# Side-chain changes in a minibinder against a bacterial antitoxin

Target, a bacterial antitoxin: MMKHEEIYRATLAKWGEQAQYDQAVEECAELIAALKHFRREKIDAAAVISELADVTLMIGQLTYMFGPDEVEKAVAVKLSKLHNLLET

Starting minibinder, 92 residues: GDEAKNAFWDYLFRVYYALKAGTMSEEDLEALLAEMKRLLEIFVPVRQGNPDADSQVGRDAVGFSDETVDDIITELQADILMIQVQLSRLRQ

Predicted structure:
């Protein structure tokens, strides 16, 4: 159904929901900080890509936990809004 | 001026690097958390027009652009979140 579902299920079963929420918060904070330092040329694109991978996996983990169908539906609505903004 | 701004950003980069390594002790994380919160309390009033004249960091920050101050506040908040998660893990 969703990409990587088996690993998200195993990760949740092994460490529990709270650990996933905490890890997602940390990865998002790391990406925020990385972007600031990238703009100041203190880290390179490869370092940012590494943080993007971490956040992408945590978004997938949370999407699995909250319901992939509901998240997909919400994304479709937001994409429609974005399409309309780009037409103006 | 630019020297104070750059020195402060260099400090924040070292903090980010240390937190990324994920090897800080509980004692070091507690000390860093207190420092990050103290710095946040210095920078937030700068945006409100009430800079802290009693600290050198506060006096230096008067010369920073609004965008720079906002970026610093954002970084400090991100660092605090990283520290709080790492402390929570160590205490479990």
């Amino acid at each position: 159904m969703m990409k990587h579902e088996e690993i998200y299920r195993a990760t949740l079963a092994k460490w529990g929901e709270q650990a996933q929420y905490d890890q997602a918060v940390e990865e998002c904070a790391e990406l925020i900080a990385a972007l600031k330092h990238f703009r100041r040329e203190k880290i390179d694109a490869a370092a940012v890509i590494s943080e993007l991978a971490d956040v992408t996996l945590m978004i997938g983990q949370l999407t699995y936990m909250f319901g992939p169908d509901e998240v997909e539906k919400a994304v479709a609505v937001k994409l429609s809004k974005l399409h309309n903004l780009l037409e103006t | 001026g630019d020297e104070a701004k750059n020195a402060f950003w260099d400090y924040l980069f070292r903090v980010y690097y240390a937190l990324k390594a994920g090897t800080m002790s509980e004692e070091d994380l507690e000390a860093l958390l207190a420092e990050m919160k103290r710095l946040l309390e210095i920078f937030v009033p700068v945006r409100q027009g009430n800079p802290d004249a009693d600290s050198q960091v506060g006096r230096d920050a008067v010369g920073f652009s609004d965008e720079t101050v906002d970026d610093i506040i954002t970084e400090l908040q991100a660092d605090i979140l990283m520290i709080q998660v790492q402390l929570s893990r160590l205490r479990q």

The target site was mostly helical. It ran from an acidic end (Asp22, Glu26, Glu30), across a small nonpolar patch (Ala29, Ile32, Ala33, Ala34), to His37 and a basic end (Lys36, Arg39, Arg40). A loop added Lys42 and Ile43, and the next helix added Glu51. The binder faced this surface with helices 1 and 4.

All structures and binding effects were computed, not measured. Each trial changed the best design so far, called the parent.

## 1. F13Y/D71E/M82K

Binder Phe13 lay against target His37, Lys42 and Ile43, Asp71 paired with Lys36 and Arg39, and Met82 covered Ala29 and Glu30. The changes brought a large predicted loss. No reliable complex was modelled, so contacts could not explain it.

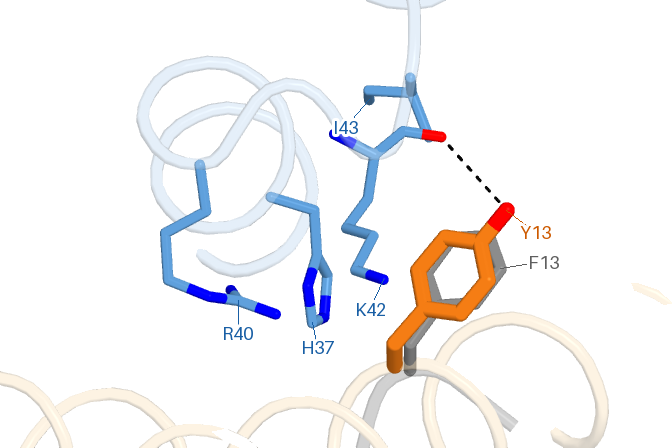
F13Y, with the old side chain gray, the new one orange, and target His37, Arg40, Lys42 and Ile43 blue. In every panel, a dashed line is a polar contact in that particular model; the discussion ignores those that don't recur across predictions.

## 2. F13T

The binder's Phe13 ring, beside target His37 and the loop, was replaced alone. Predicted affinity fell. Threonine hydrogen-bonded to His37 and still met Lys42, but left Ile43. A small polar side chain probably buried too little surface here.

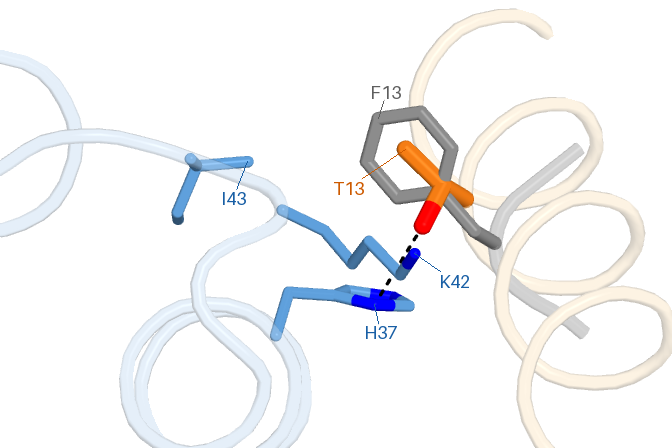
F13T beside target His37, Lys42 and Ile43.

## 3. T68V

Binder Thr68, in helix 4, had no lasting contact with the target. Predicted binding was essentially unchanged, and the parent stayed. The similarly sized valine made no steady contact either.

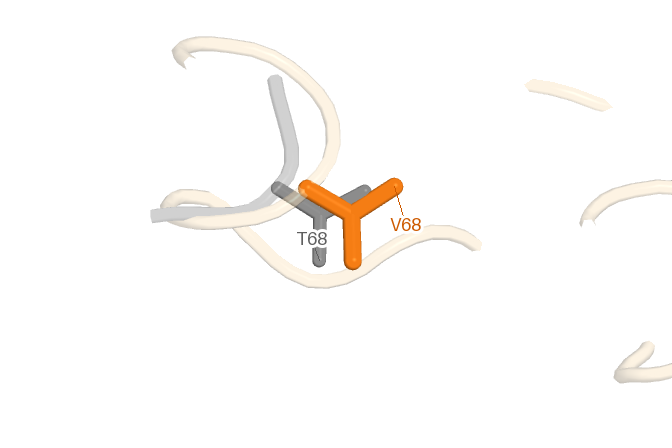
T68V, with no target residue near enough to draw.

## 4. T68V/E75V/M82I

T68V returned with changes to binder Glu75, which touched target Ala33 and hydrogen-bonded to His37, and Met82, which covered Ala29 and Glu30. The result was a large predicted gain, and all three were carried forward.

Val75 rested against target Lys36, Ile82 added Glu26 to methionine's contacts, and Val68 grazed Arg40. Elsewhere, binder Tyr16 gained a hydrogen bond to target Glu51, and Asp71 a salt bridge to Arg40. Compact nonpolar side chains may have suited the alanine-rich surface better than a partly buried carboxylate and a flexible methionine, though no single change could be credited.

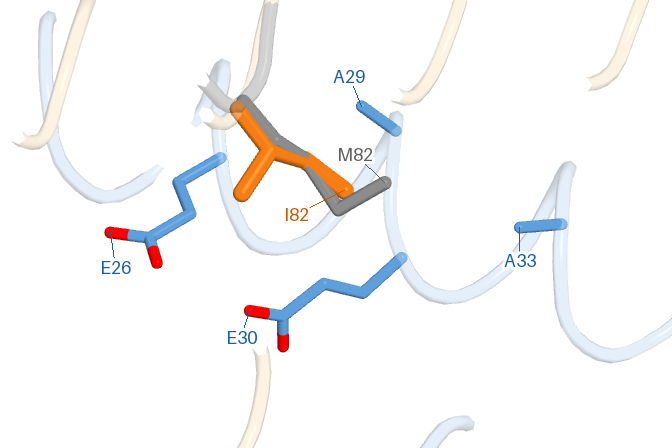
M82I beside target Glu26, Ala29, Glu30 and Ala33.

## 5. K20D/R89L

Binder Lys20 formed salt bridges with target Glu30 and Glu51, while Arg89 paired with Glu26 and hydrogen-bonded to Gln23. Predicted affinity fell sharply. Asp20 put negative charge beside both of lysine's former partners, and Leu89 only brushed Gln23 and Glu26. Repulsion probably compounded the loss of salt bridges.

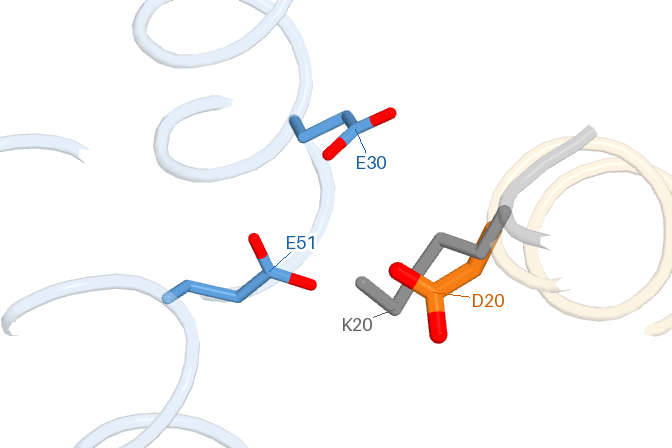
K20D near target Glu30 and Glu51.

## 6. W9E/D10K/V75D

Binder Trp9 leaned on target His37 and Arg40, Asp10 paired with Lys42, and Val75 met Lys36. This variant was a far poorer predicted binder, with no dependable bound arrangement. Lost nonpolar surface and a lysine facing Lys42 were plausible but unconfirmed causes.

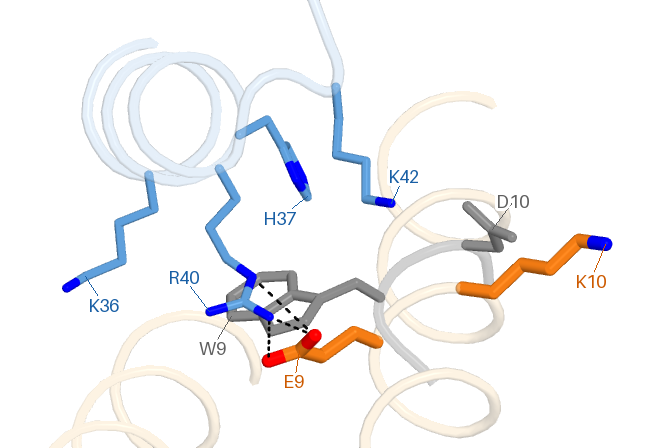
W9E/D10K with target Lys36, His37, Arg40 and Lys42.

## 7. F13L

In this parent, binder Phe13 touched target Lys42 and Ile43. Leucine was predicted to boost binding and was kept. It met His37 and Lys42, while binder Tyr17 reached target Ile43 and Glu67 gained a salt bridge to Arg40. A side chain smaller than phenylalanine, yet more hydrophobic than threonine, may have let its neighbours settle closer.

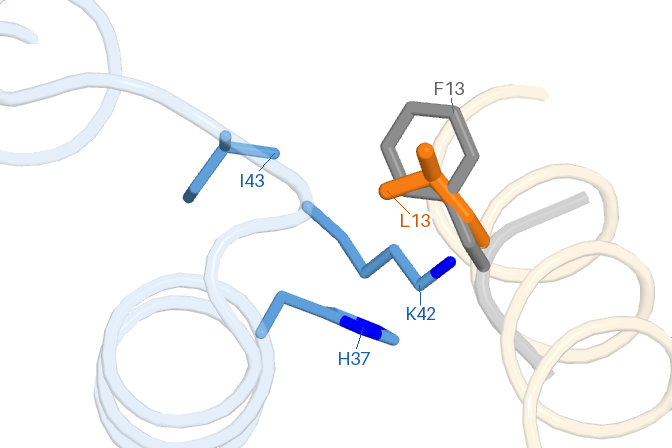
F13L beside target His37, Lys42 and Ile43.

## 8. D10L/L13S/R89K

Binder Asp10 paired with target Lys42, Leu13 touched His37 and Lys42, and Arg89 held Gln23 and Glu26. Together the changes gave a predicted loss. Ser13 and Lys89 kept those partners, but Leu10 scarcely reached Lys42. The missing salt bridge and reduced burial at position 13 were likely contributors.

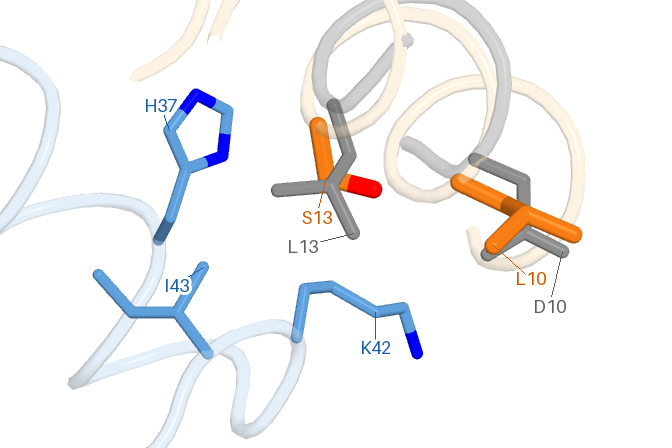
D10L/L13S near target His37, Lys42 and Ile43.

## 9. E67D

Binder Glu67 formed salt bridges with target Arg39 and Arg40. Predicted affinity held about level, so the parent was retained. Aspartate kept both bridges and added a backbone hydrogen bond with Arg40, suggesting that charge mattered more than length.

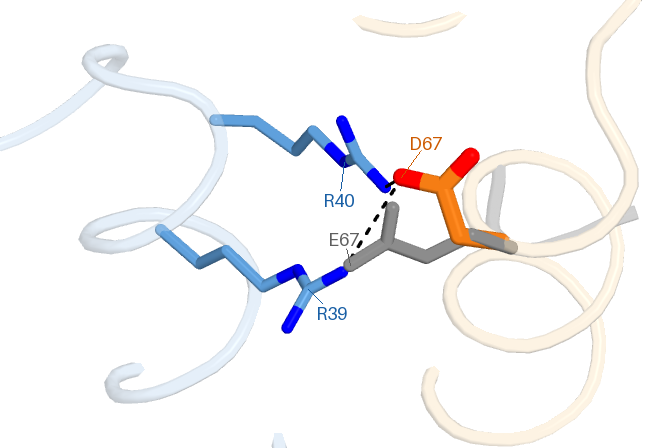
E67D facing target Arg39 and Arg40.

## 10. P45G/G58S/S88R

Binder Pro45 and Gly58, in helices 2 and 3, made no steady target contact, and Ser88 grazed target Asp22. Predicted binding hardly moved, and none of the changes was kept. Positions 45 and 58 remained uninvolved. Arg88 formed a salt bridge with Asp22, perhaps offset by loss of the one between binder Glu67 and target Arg40.

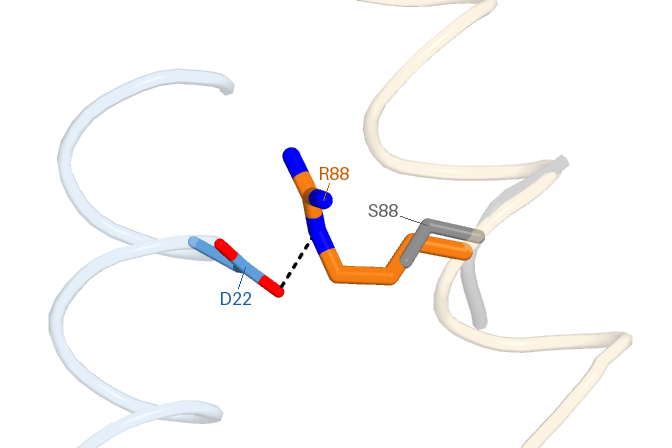
S88R beside target Asp22.

## 11. V68W/A78L

Binder Val68 lightly touched target Arg40, and Ala78 sat against Ala29. The pair was predicted to diminish binding. Trp68 lay against Arg40 and Leu78 spread over Ala29, Ile32 and Ala33, but binder Glu67 and Asp71 lost salt bridges to target Arg40 and Arg39, respectively. The added bulk may have shifted helix 4.

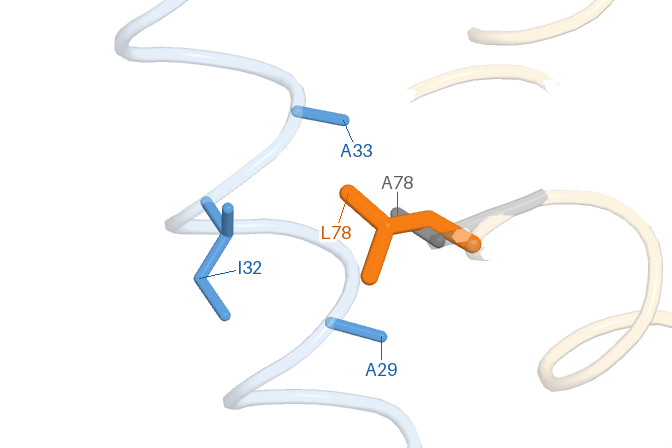
A78L opposite target Ala29, Ile32 and Ala33.

## 12. W9D/L13S/Y16D

Binder Trp9, Leu13 and Tyr16 surrounded target His37, and Tyr16 also covered Glu30, Ala33 and Ala34 and hydrogen-bonded to Glu51. A large predicted loss followed. Ser13 kept leucine's partners, but Asp9 retained only Arg40 and Asp16 only His37. Short polar side chains probably stripped helix 1 of much of its hydrophobic face.

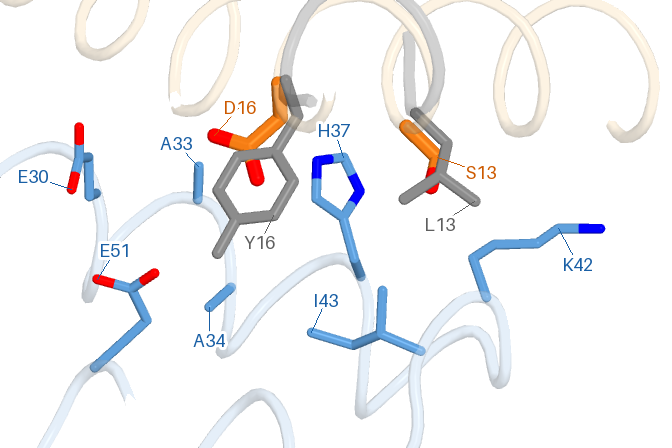
L13S/Y16D with target Glu30, Ala33, Ala34, His37, Lys42, Ile43 and Glu51.

## 13. T74Y/R89H

Binder Thr74 touched target Lys36, while Arg89 engaged Gln23 and Glu26. The variant was a poorer predicted binder. Tyr74 still met Lys36, but His89 only skimmed Asp22 and Gln23. Shorter and mostly neutral, histidine likely could not replace arginine's polar bonds, although its effect was not isolated.

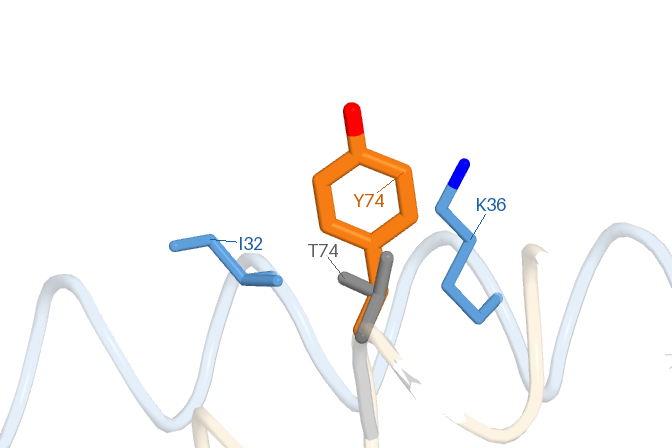
T74Y near target Ile32 and Lys36.

## 14. L12E/Y16L/V85P

Binder Leu12 grazed target His37, Tyr16 spanned the site's middle to Glu51, and Val85 touched Asp22, Val25 and Glu26. Predicted affinity fell. Glu12 met His37, but Leu16 kept only Glu30 and Ala33, and Pro85 made only glancing contacts. Losing tyrosine's ring and hydroxyl may have mattered, as may proline's tendency to distort helices.

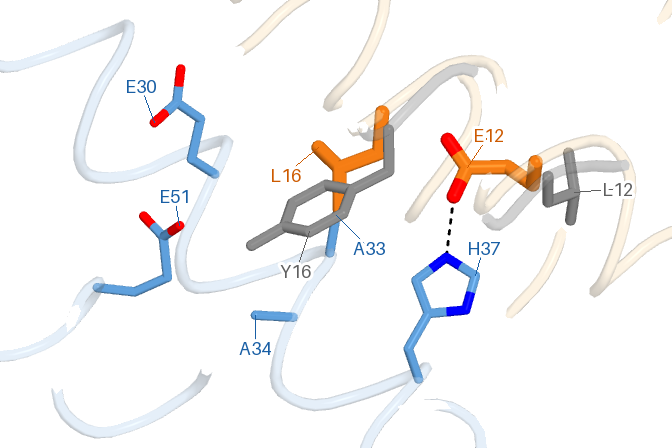
L12E/Y16L with target Glu30, Ala33, Ala34, His37 and Glu51.

## 15. I72T/L81I

Binder Ile72 had no steady target contact, and Leu81 only just reached target Ala29. Predicted affinity rose, and both changes entered the parent. Ile81 sat more fully against Ala29, binder Trp9 gained contact with target Lys36, and Thr72 stayed off the interface. A closer fit at position 81 was plausible, but an indirect effect of Thr72 could not be excluded.

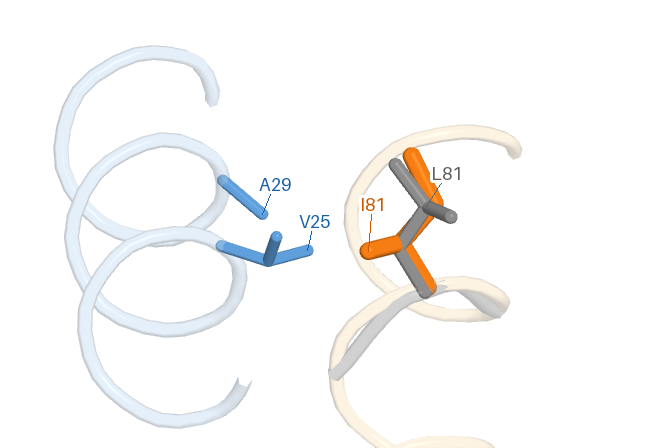
L81I beside target Val25 and Ala29.

## 16. I82Y/R89K

Binder Ile82 covered target Glu26, Ala29 and Glu30, and Arg89 bonded to Gln23 and Glu26. These changes were predicted to diminish binding. Lys89 preserved arginine's bonds, while Tyr82 hydrogen-bonded to both glutamates but left Ala29. The new bonds perhaps failed to repay the lost nonpolar fit, though lysine may also have carried a cost.

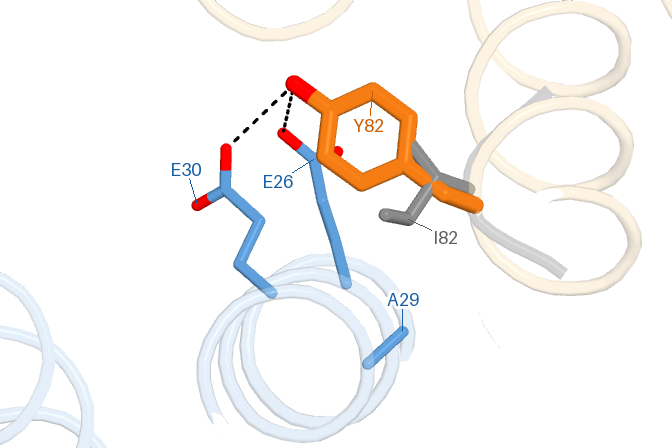
I82Y opposite target Glu26, Ala29 and Glu30.

## 17. A78G/Q86R

Binder Ala78 rested on target Ala29, and Gln86 hydrogen-bonded to Glu26. The predicted loss was large. Arg86 formed salt bridges with Glu26 and Glu30, but Gly78 hardly met Ala29, and helix 1 lost contacts with target Glu30, Lys42 and Ile43. Glycine may have loosened helix 4, or arginine may have altered how the binder sat.

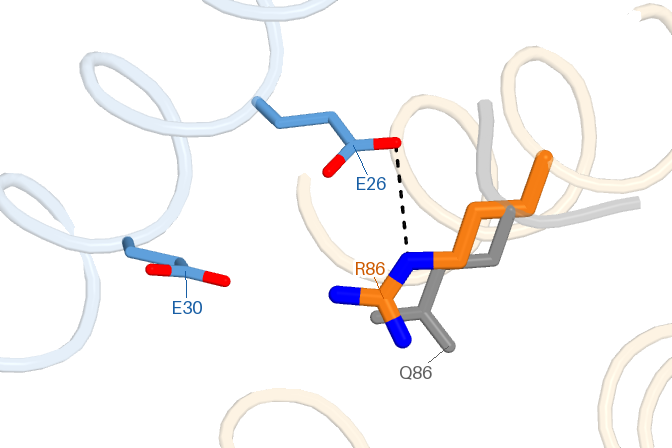
Q86R facing target Glu26 and Glu30.

## 18. A78Y/I82Y

Binder Ala78 and Ile82 both touched target Ala29, with Ile82 also meeting Glu26 and Glu30. The double change made a much poorer predicted binder. Tyr78 reached Ala29 and Ile32, and Tyr82 hydrogen-bonded to the glutamates, but binder Ile81 and Val85 lost target Ala29 and Glu26, respectively. The two rings probably crowded the closely apposed helices.

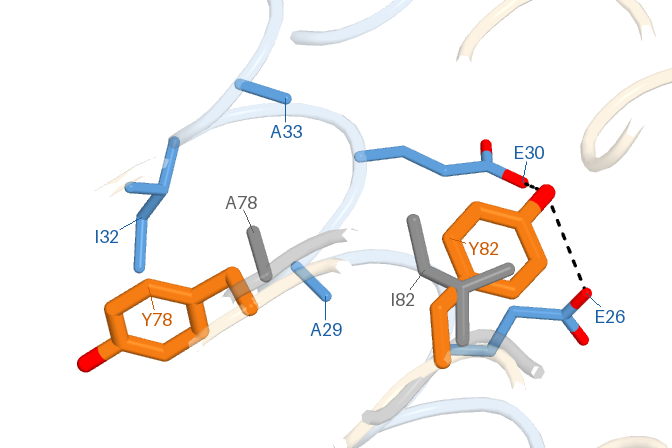
A78Y/I82Y with target Glu26, Ala29, Glu30, Ile32 and Ala33.

## The final design and what the target favored

The best design came from trial 15. It carried F13L/T68V/I72T/E75V/L81I/M82I and was a far better predicted binder than the start, with a confidently modelled interface.

Final sequence: GDEAKNAFWDYLLRVYYALKAGTMSEEDLEALLAEMKRLLEIFVPVRQGNPDADSQVGRDAVGFSDEVVDDTITVLQADIIIIQVQLSRLRQ

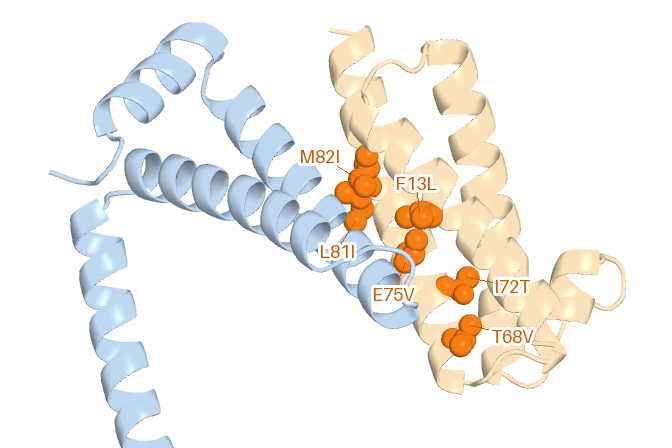
The final complex, with the target pale blue, the binder pale orange, and side chains that differ from the start as orange spheres.

The predictions favored a nonpolar centre flanked by complementary charges. On binder helix 1, that meant aromatic Trp9 and Tyr16 and medium-sized, hydrophobic Leu13 around target His37, with Tyr16 also bonding to Glu51. On helix 4, it meant compact side chains: Val75 against target Lys36, Ala78, Ile81 and Ile82 around Ala29, and Val85 beside Glu26.

For charge, the models favored binder Lys20 and Arg89 opposite the target's glutamates, and acids at binder positions 10, 67 and 71 opposite its basic end, with either acid serving at 67. They disfavored small polar replacements on the hydrophobic face of helix 1, an acid at 20, bulk or glycine at 78, tyrosine at 82 and proline at 85. Most of these preferences were inferred from combined changes, so those at positions 13 and 67, each tested alone, had the most direct support.